# Fitting a minibinder to a PilZ domain-containing protein

A lone histidine stands out in this binding site, on a helix it shares with an alanine, an isoleucine and several glutamines, beside a proline-rich stretch. The target is a PilZ domain-containing protein from unclassified Acidobacteriota, and the sequence may cover just one domain. Nothing here has been assayed: the structures and all effects on binding are a model's predictions.

Target: MPEPNRRSSERRRVPRIKVDFPVTVNWGRKQYKWRAEEFSEYGILLVAPQKELVGQEISIQLTLEPPDTPLALQGMVVYSIAAGLGVRFKNVSPQQQAILTHYVQERGIGIAKPSSTKGKQPSA

Starting binder, 68 residues: SKDEEEFERILKEIKKLRMPRYEKFLKNAGIFLNEVKKNNTPQLRKDLRTLLKVLRYYYKKAKRAAQQ

Predicted structure:
């Protein structure tokens, strides 16, 4: 395997896939119904206008398919762009990690990720 | 448990297919199975059933691909 590091640093972070499914977000006592536009094993881009959520922790409920696989995830909203809110998952369990990894792996085989901008900083 | 035994059996079957694209999934599923074996709580049993549904789907897909 060549060193996949230098030539495509942002792209080798994690594969991201284009998606379109509903997501329920809870923040405090508020609930939002949005759609996911991008998905990876570490995060999700939500089609959402709520810029005040940047820096906030939210809960996310979604169902992957096939098969129907409900997930309840925690995340931090880390940025806002014209397309929506970027969310980084937190405290992902081993079972959730297996599901996320499988879903992205299977969908990513047939879909190349767009290299729109420099992508995300890997900031921990 | 019967779910645990089925889970482990299917993992072994998928491994025998030697399909590189499933390696990461199998690794993560194995890590989870080890957690279930160590801490057989009600939550872990529920999570096992959920992932077992995913595993069954993945196995069916892998078998079809391998028979090409």
């Amino acid at each position: 395997m060549p060193e996949p590091n230098r030539r495509s640093s942002e792209r080798r972070r994690v594969p991201r896939i284009k998606v379109d499914f509903p997501v329920t977000v809870n923040w405090g006592r508020k609930q939002y119904k949005w759609r996911a536009e991008e998905f990876s094993e570490y995060g999700i881009l939500l089609v959402a206008p709520q810029k005040e959520l940047v820096g906030q922790e939210i809960s996310i409920q979604l169902t992957l398919e096939p098969p129907d696989t409900p997930l309840a995830l925690q995340g931090m909203v880390v940025y806002s762009i014209a397309a929506g809110l970027g969310v980084r998952f937190k405290n992902v369990s081993p079972q959730q990690q297996a599901i996320l990894t499988h879903y992205v792996q299977e969908r990513g085989i047939g879909i190349a990720k767009p290299s729109s901008t420099k992508g995300k900083q890997p900031s921990a | 448990s019967k779910d645990e035994e089925e889970f482990e059996r299917i993992l072994k079957e998928i491994k025998k297919l030697r399909m590189p694209r499933y390696e990461k999934f199998l690794k993560n599923a194995g890590i989870f199975l080890n957690e279930v074996k160590k801490n057989n709580t009600p939550q872990l049993r529920k999570d096992l059933r959920t992932l077992l549904k995913v595993l069954r789907y993945y196995y069916k897909k892998a078998k079809r691909a391998a028979q090409q």

The histidine is the target's H102. The binder's helix 2 lies along the target helix from P94 to E106, while its helix 3 bridges that helix and the target's P66 to T69.

Each candidate is built on the best design so far, called the template. Mutated residues always belong to the binder, and the partners they touch belong to the target.

## 1. F32W

F32, on helix 2, rests against the target's P94 and Q95. With tryptophan there, the candidate is far inferior by the score and has no reliable pose. The larger ring may not fit.

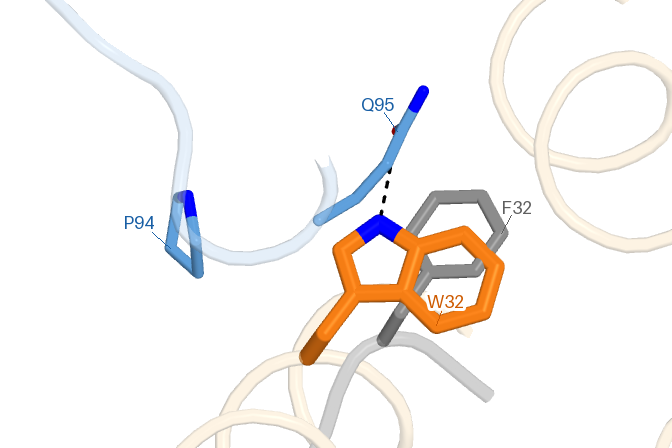
F32W beside P94 and Q95, with the old side chain gray, the new one orange and target residues blue, as in all close-ups. Each close-up shows one of several predicted models, with close polar atoms joined by dashes; some don't hold up in repeat predictions, and the text doesn't count them.

## 2. A29D and F32Y

A29 only grazes A98, while F32 covers P94 and Q95. By the score, this pair is far inferior. D29 finds no steady partner, and Y32 meets P94 and A98, with a backbone hydrogen bond to Q95. Helix 3 gains contacts, but the binder's K24, N28 and D47 each lose one. Either mutation could be responsible.

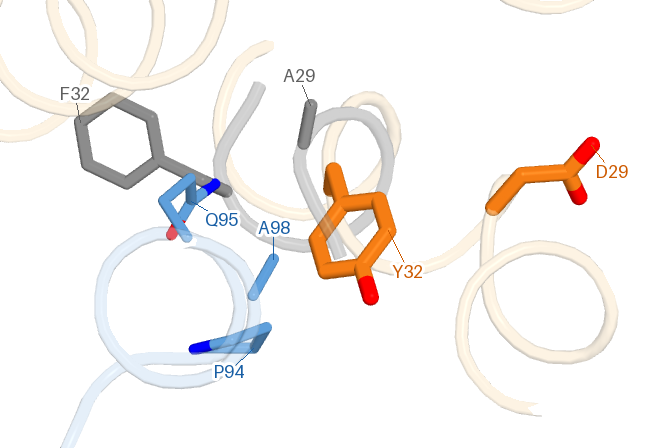
F32Y and A29D with the target's P94, Q95 and A98.

## 3. A29S

Now A29, at the edge of A98, changes alone. Serine proves superior by the score and joins the template. It grazes A98 just as alanine does, so the contacts leave the gain unexplained.

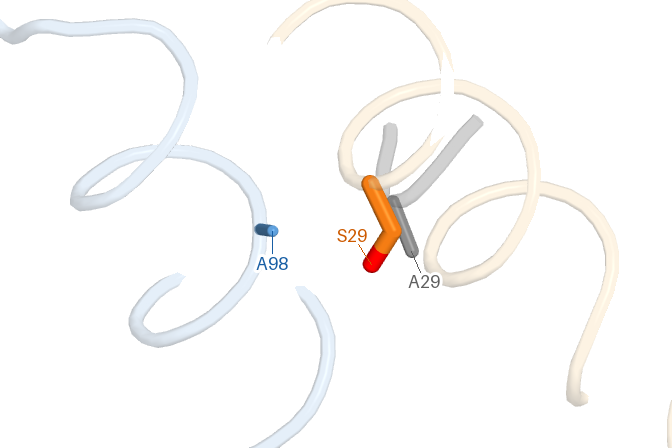
A29S near the target's A98.

## 4. K24E and Y57E

K24 leans on T101, and Y57, on helix 3, covers P66 and P67. The result is far inferior by the score, with no trustworthy pose. Glutamate is probably a poor substitute for a ring against prolines, though the charge reversal at 24 may also matter.

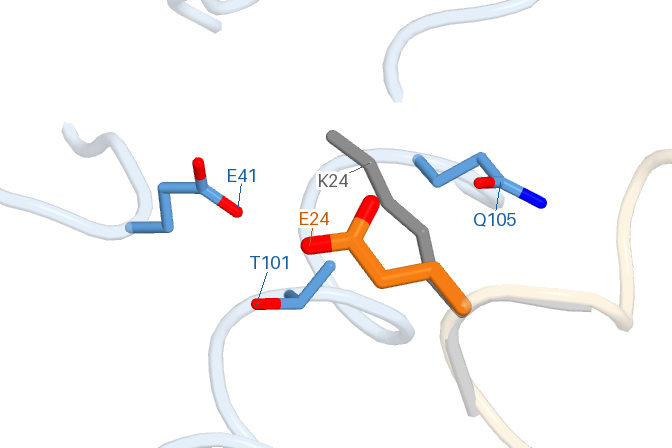
K24E with the target's E41, T101 and Q105, the candidate laid onto the earlier pose.

## 5. F25Y

F25 lies against A98 and H102. Adding a hydroxyl makes the candidate far inferior by the score, and its placement becomes uncertain. The ring's tip may have neither room nor a partner for a polar group.

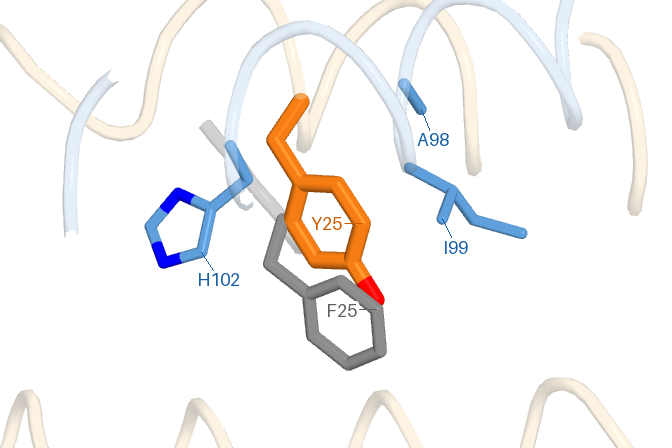
F25Y with the target's A98, I99 and H102.

## 6. L51E

L51 reaches from helix 3 to Q95, A98 and I99. Glutamate comes out far inferior by the score. The binder takes a different pose, where E51 touches and hydrogen-bonds to H102. Burying a charge against alanine and isoleucine is probably too costly.

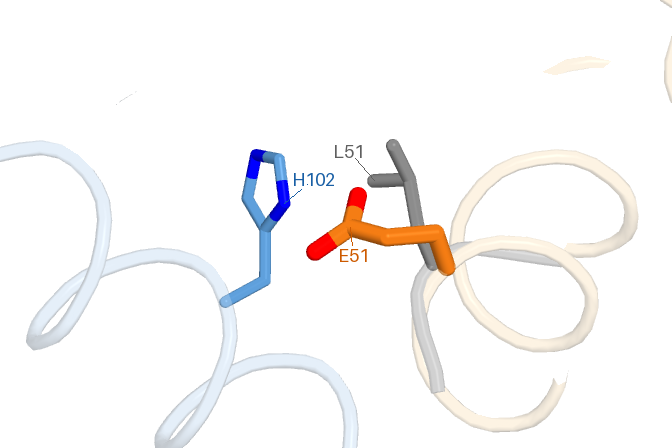
L51E and the target's H102, with the old binder laid onto the new pose.

## 7. N28D and F32L

N28 contacts Q97 and A98, and F32 contacts P94 and Q95. The score marks this candidate as far inferior. D28 retains only A98 and L32 only Q95, while the binder's D47 loses its hydrogen bond to Q95. Thinner packing is a plausible cause, but neither mutation is isolated.

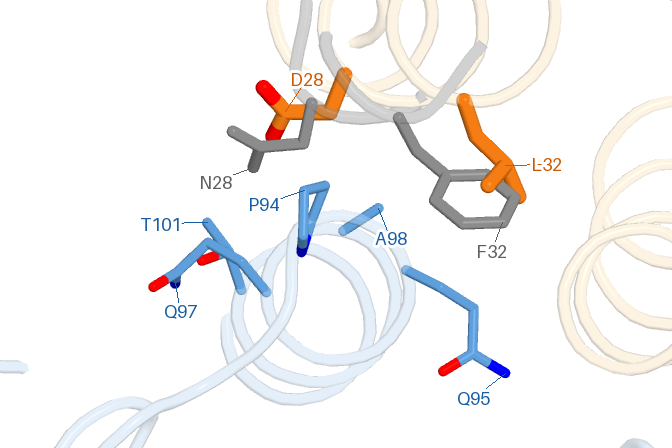
N28D and F32L among the target's P94, Q95, Q97, A98 and T101.

## 8. R21S and K53I

R21 has a backbone hydrogen bond with Q105 and a salt bridge with E106. K53 lies on P67 and hydrogen-bonds to the backbone of D68. Together the mutations are far inferior by the score. The Q105 and P67 contacts survive, but the links to E106 and D68 go, and losing both may be too much.

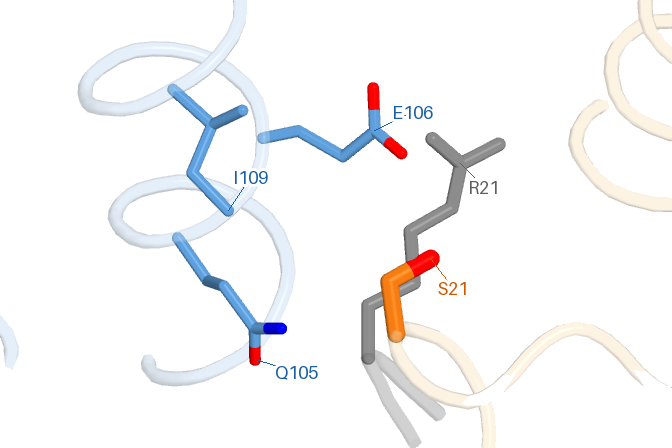
R21S with the target's Q105, E106 and I109.

## 9. E35V and K53R

E35 touches P94, while K53 holds P67 and D68. This candidate is far inferior by the score and cannot be placed with confidence. Arginine keeps the charge, and valine tends to suit helices less than glutamate, but the cause remains unclear.

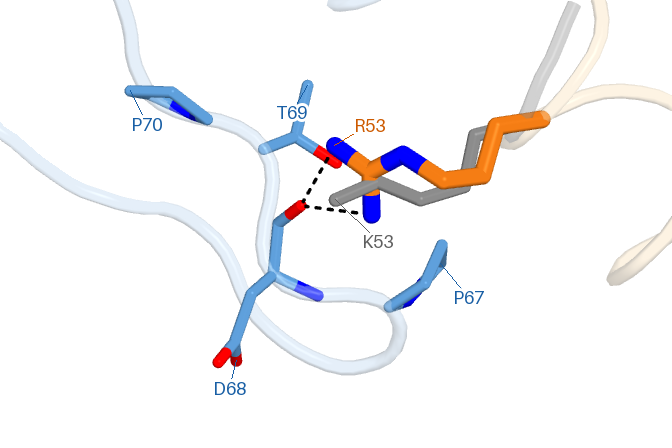
K53R beside the target's P67, D68, T69 and P70.

## 10. N28Y

N28 sits over Q97 and A98. By the score, tyrosine is superior, and it enters the template alongside S29. Y28 has the same partners, so its broad ring probably covers them more fully.

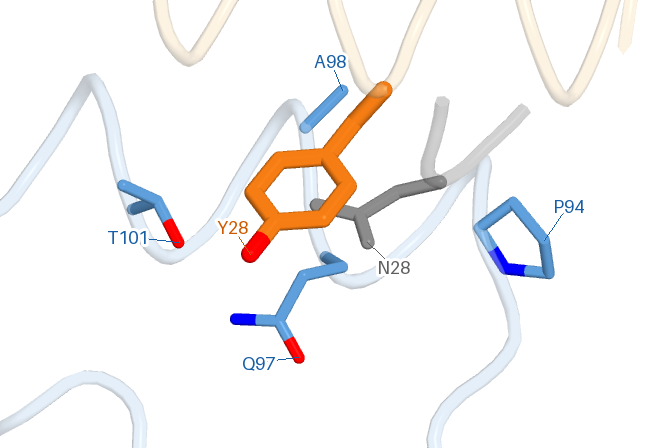
N28Y with the target's P94, Q97, A98 and T101.

## 11. I14F and T50I

I14, on helix 1, has no steady target contact, and T50 only brushes T69, P70, Q95 and I99. The pair is superior by the score, and both are carried forward. I50 now packs against P70, a natural match for a nonpolar side chain. F14 stays off the interface but might help the fold, so neither gets sole credit.

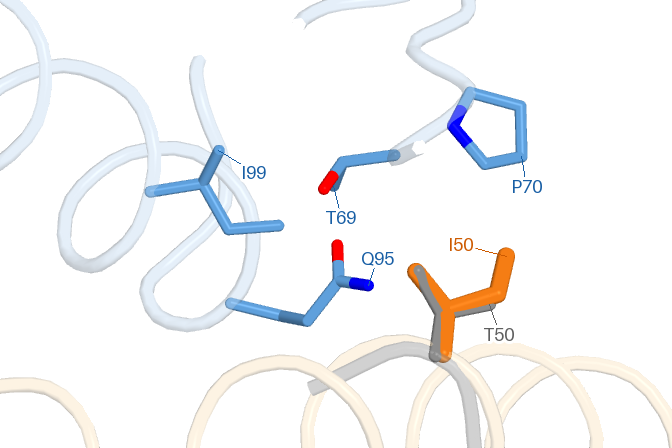
T50I with the target's T69, P70, Q95 and I99.

## 12. D47L

D47 touches Q95 and shares a backbone hydrogen bond with it. Leucine is far inferior by the score, leaving no dependable pose. A small polar residue seems to suit this spot beside the glutamine.

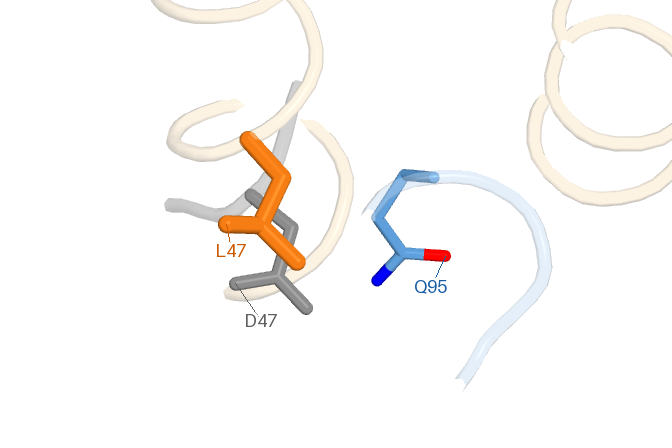
D47L next to the target's Q95.

## 13. D47F and L51V

D47 engages Q95, and L51 spans Q95, A98 and I99. The combination is far inferior by the score. F47 reaches L71, Q95 and Q96 but lacks the hydrogen bond, and V51 keeps only Q95. The binder's K24 and Y28 also lose contacts. Both mutations plausibly weaken the hold on the target helix.

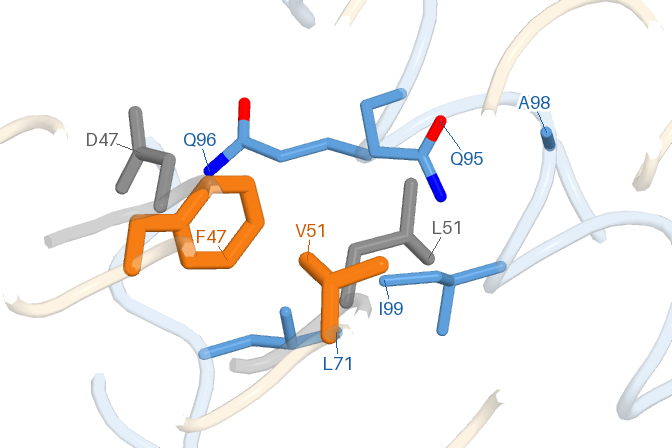
D47F and L51V with the target's L71, Q95, Q96, A98 and I99.

## 14. V54I

V54 rests on T69. Isoleucine is inferior by the score, even though it keeps T69 and adds I99. Extra bulk on a side chain that branches close to the backbone may be hard to accommodate.

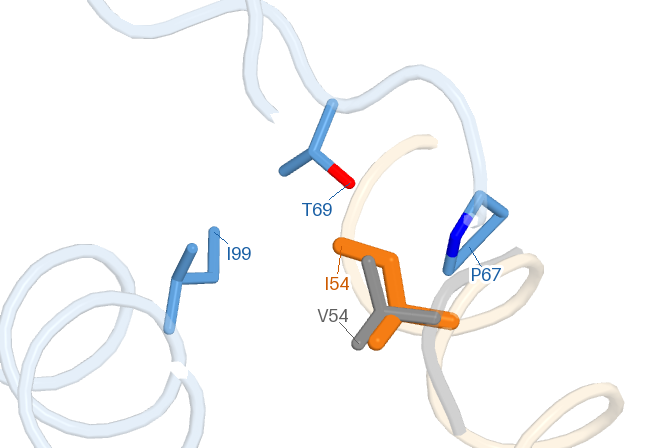
V54I with the target's P67, T69 and I99.

## 15. E4I and K27F

Neither E4, on helix 1, nor K27, on helix 2, steadily touches the target. The candidate is about level by the score, so the template stands. The new residues find no partners either, and the binder's Y28 loses a contact it makes with T101 in the template.

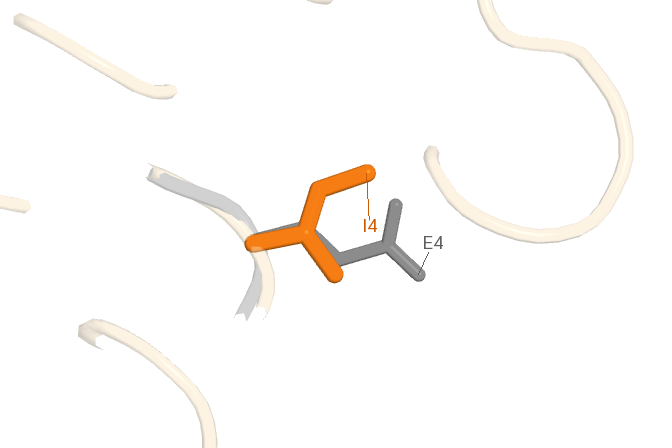
E4I, with no target residue close enough to draw.

## 16. V54L

V54, against T69, now becomes leucine. The score is essentially unchanged, and valine stays. L54 trades T69 for P67 and I99, while the binder's K53 loses its bond to D68 and R21 gains packing on E106. These gains and losses may cancel.

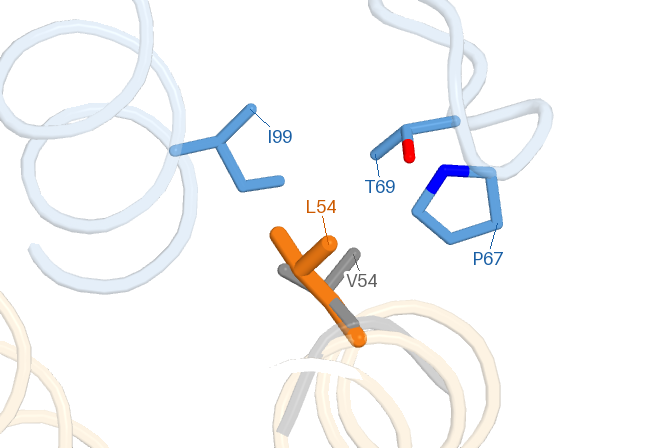
V54L with the target's P67, T69 and I99.

## 17. K24Y and K53M

K24 touches T101, and K53 engages P67 and D68. By the score this is a near tie, and neither mutation is kept. Y24 and M53 preserve the packing on T101 and P67, suggesting that the lysines' charges and the lost D68 bond are dispensable here.

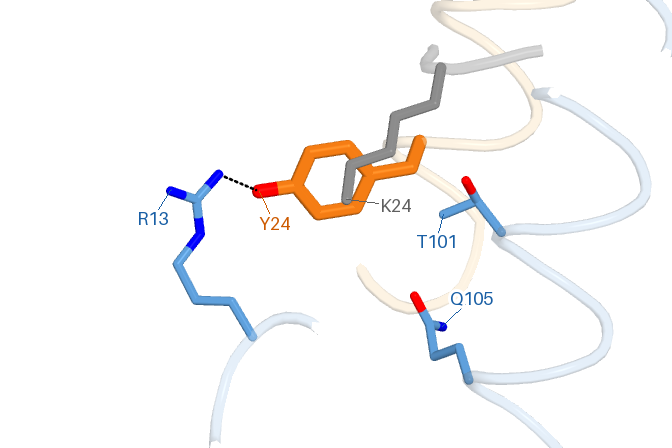
K24Y with the target's R13, T101 and Q105.

## 18. Y57W

Y57 lies across P66 and P67. Tryptophan is comparable by the score and is not adopted. It covers the same prolines, which appear to accept either aromatic face.

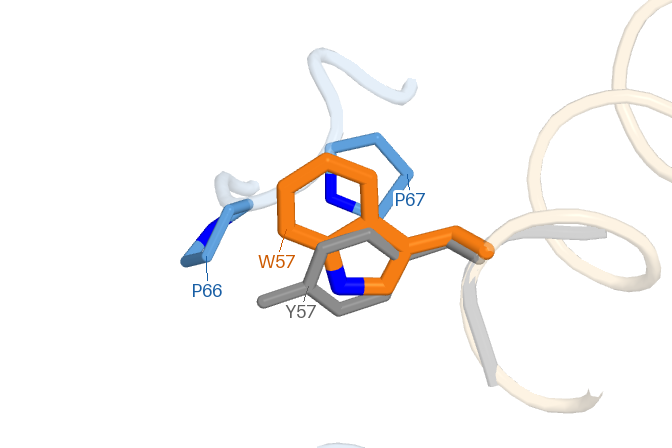
Y57W against the target's P66 and P67.

## 19. R21W

R21 bonds to Q105 and pairs with E106. The score barely moves with tryptophan, so arginine remains. W21 keeps the Q105 bond, hydrogen-bonds to E106 and packs against both and H102, perhaps making up for the salt bridge.

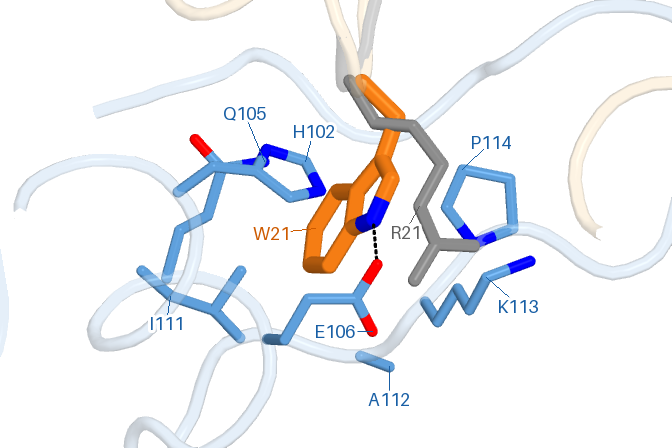
R21W with the target's H102, Q105, E106 and I111 to P114, the old binder laid onto the new pose.

## What this target wants

The best design is candidate 11, carrying I14F, N28Y, A29S and T50I. It is far superior to the start by the score, and its predicted interface is confident.

Final binder: SKDEEEFERILKEFKKLRMPRYEKFLKYSGIFLNEVKKNNTPQLRKDLRILLKVLRYYYKKAKRAAQQ

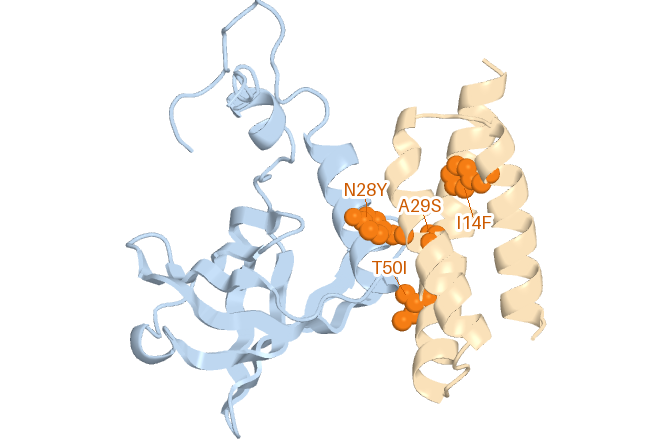
The final complex, with the target pale blue, the binder pale orange and side chains that differ from the start as orange spheres.

The predictions favor close, mostly nonpolar packing along the target helix: the binder's F25 against A98 and H102, F32 against P94 and Q95, and L51 against Q95, A98 and I99. They also favor tyrosine at 28, over Q97, A98 and T101, serine at 29, and aspartate at 47 beside Q95.

Along the target's proline-rich stretch, they favor an aromatic ring at binder position 57, valine or leucine at 54, and isoleucine at 50, though that was only tried with F14. The rim looks more flexible, accepting arginine or tryptophan at 21, both of which engage E106, and tyrosine at 24 paired with methionine at 53.

The changes the predictions argue against are larger rings at 25 or 32, a negative charge at 51, hydrophobic replacements at 47 and isoleucine at 54. An added contact does not by itself improve predicted binding.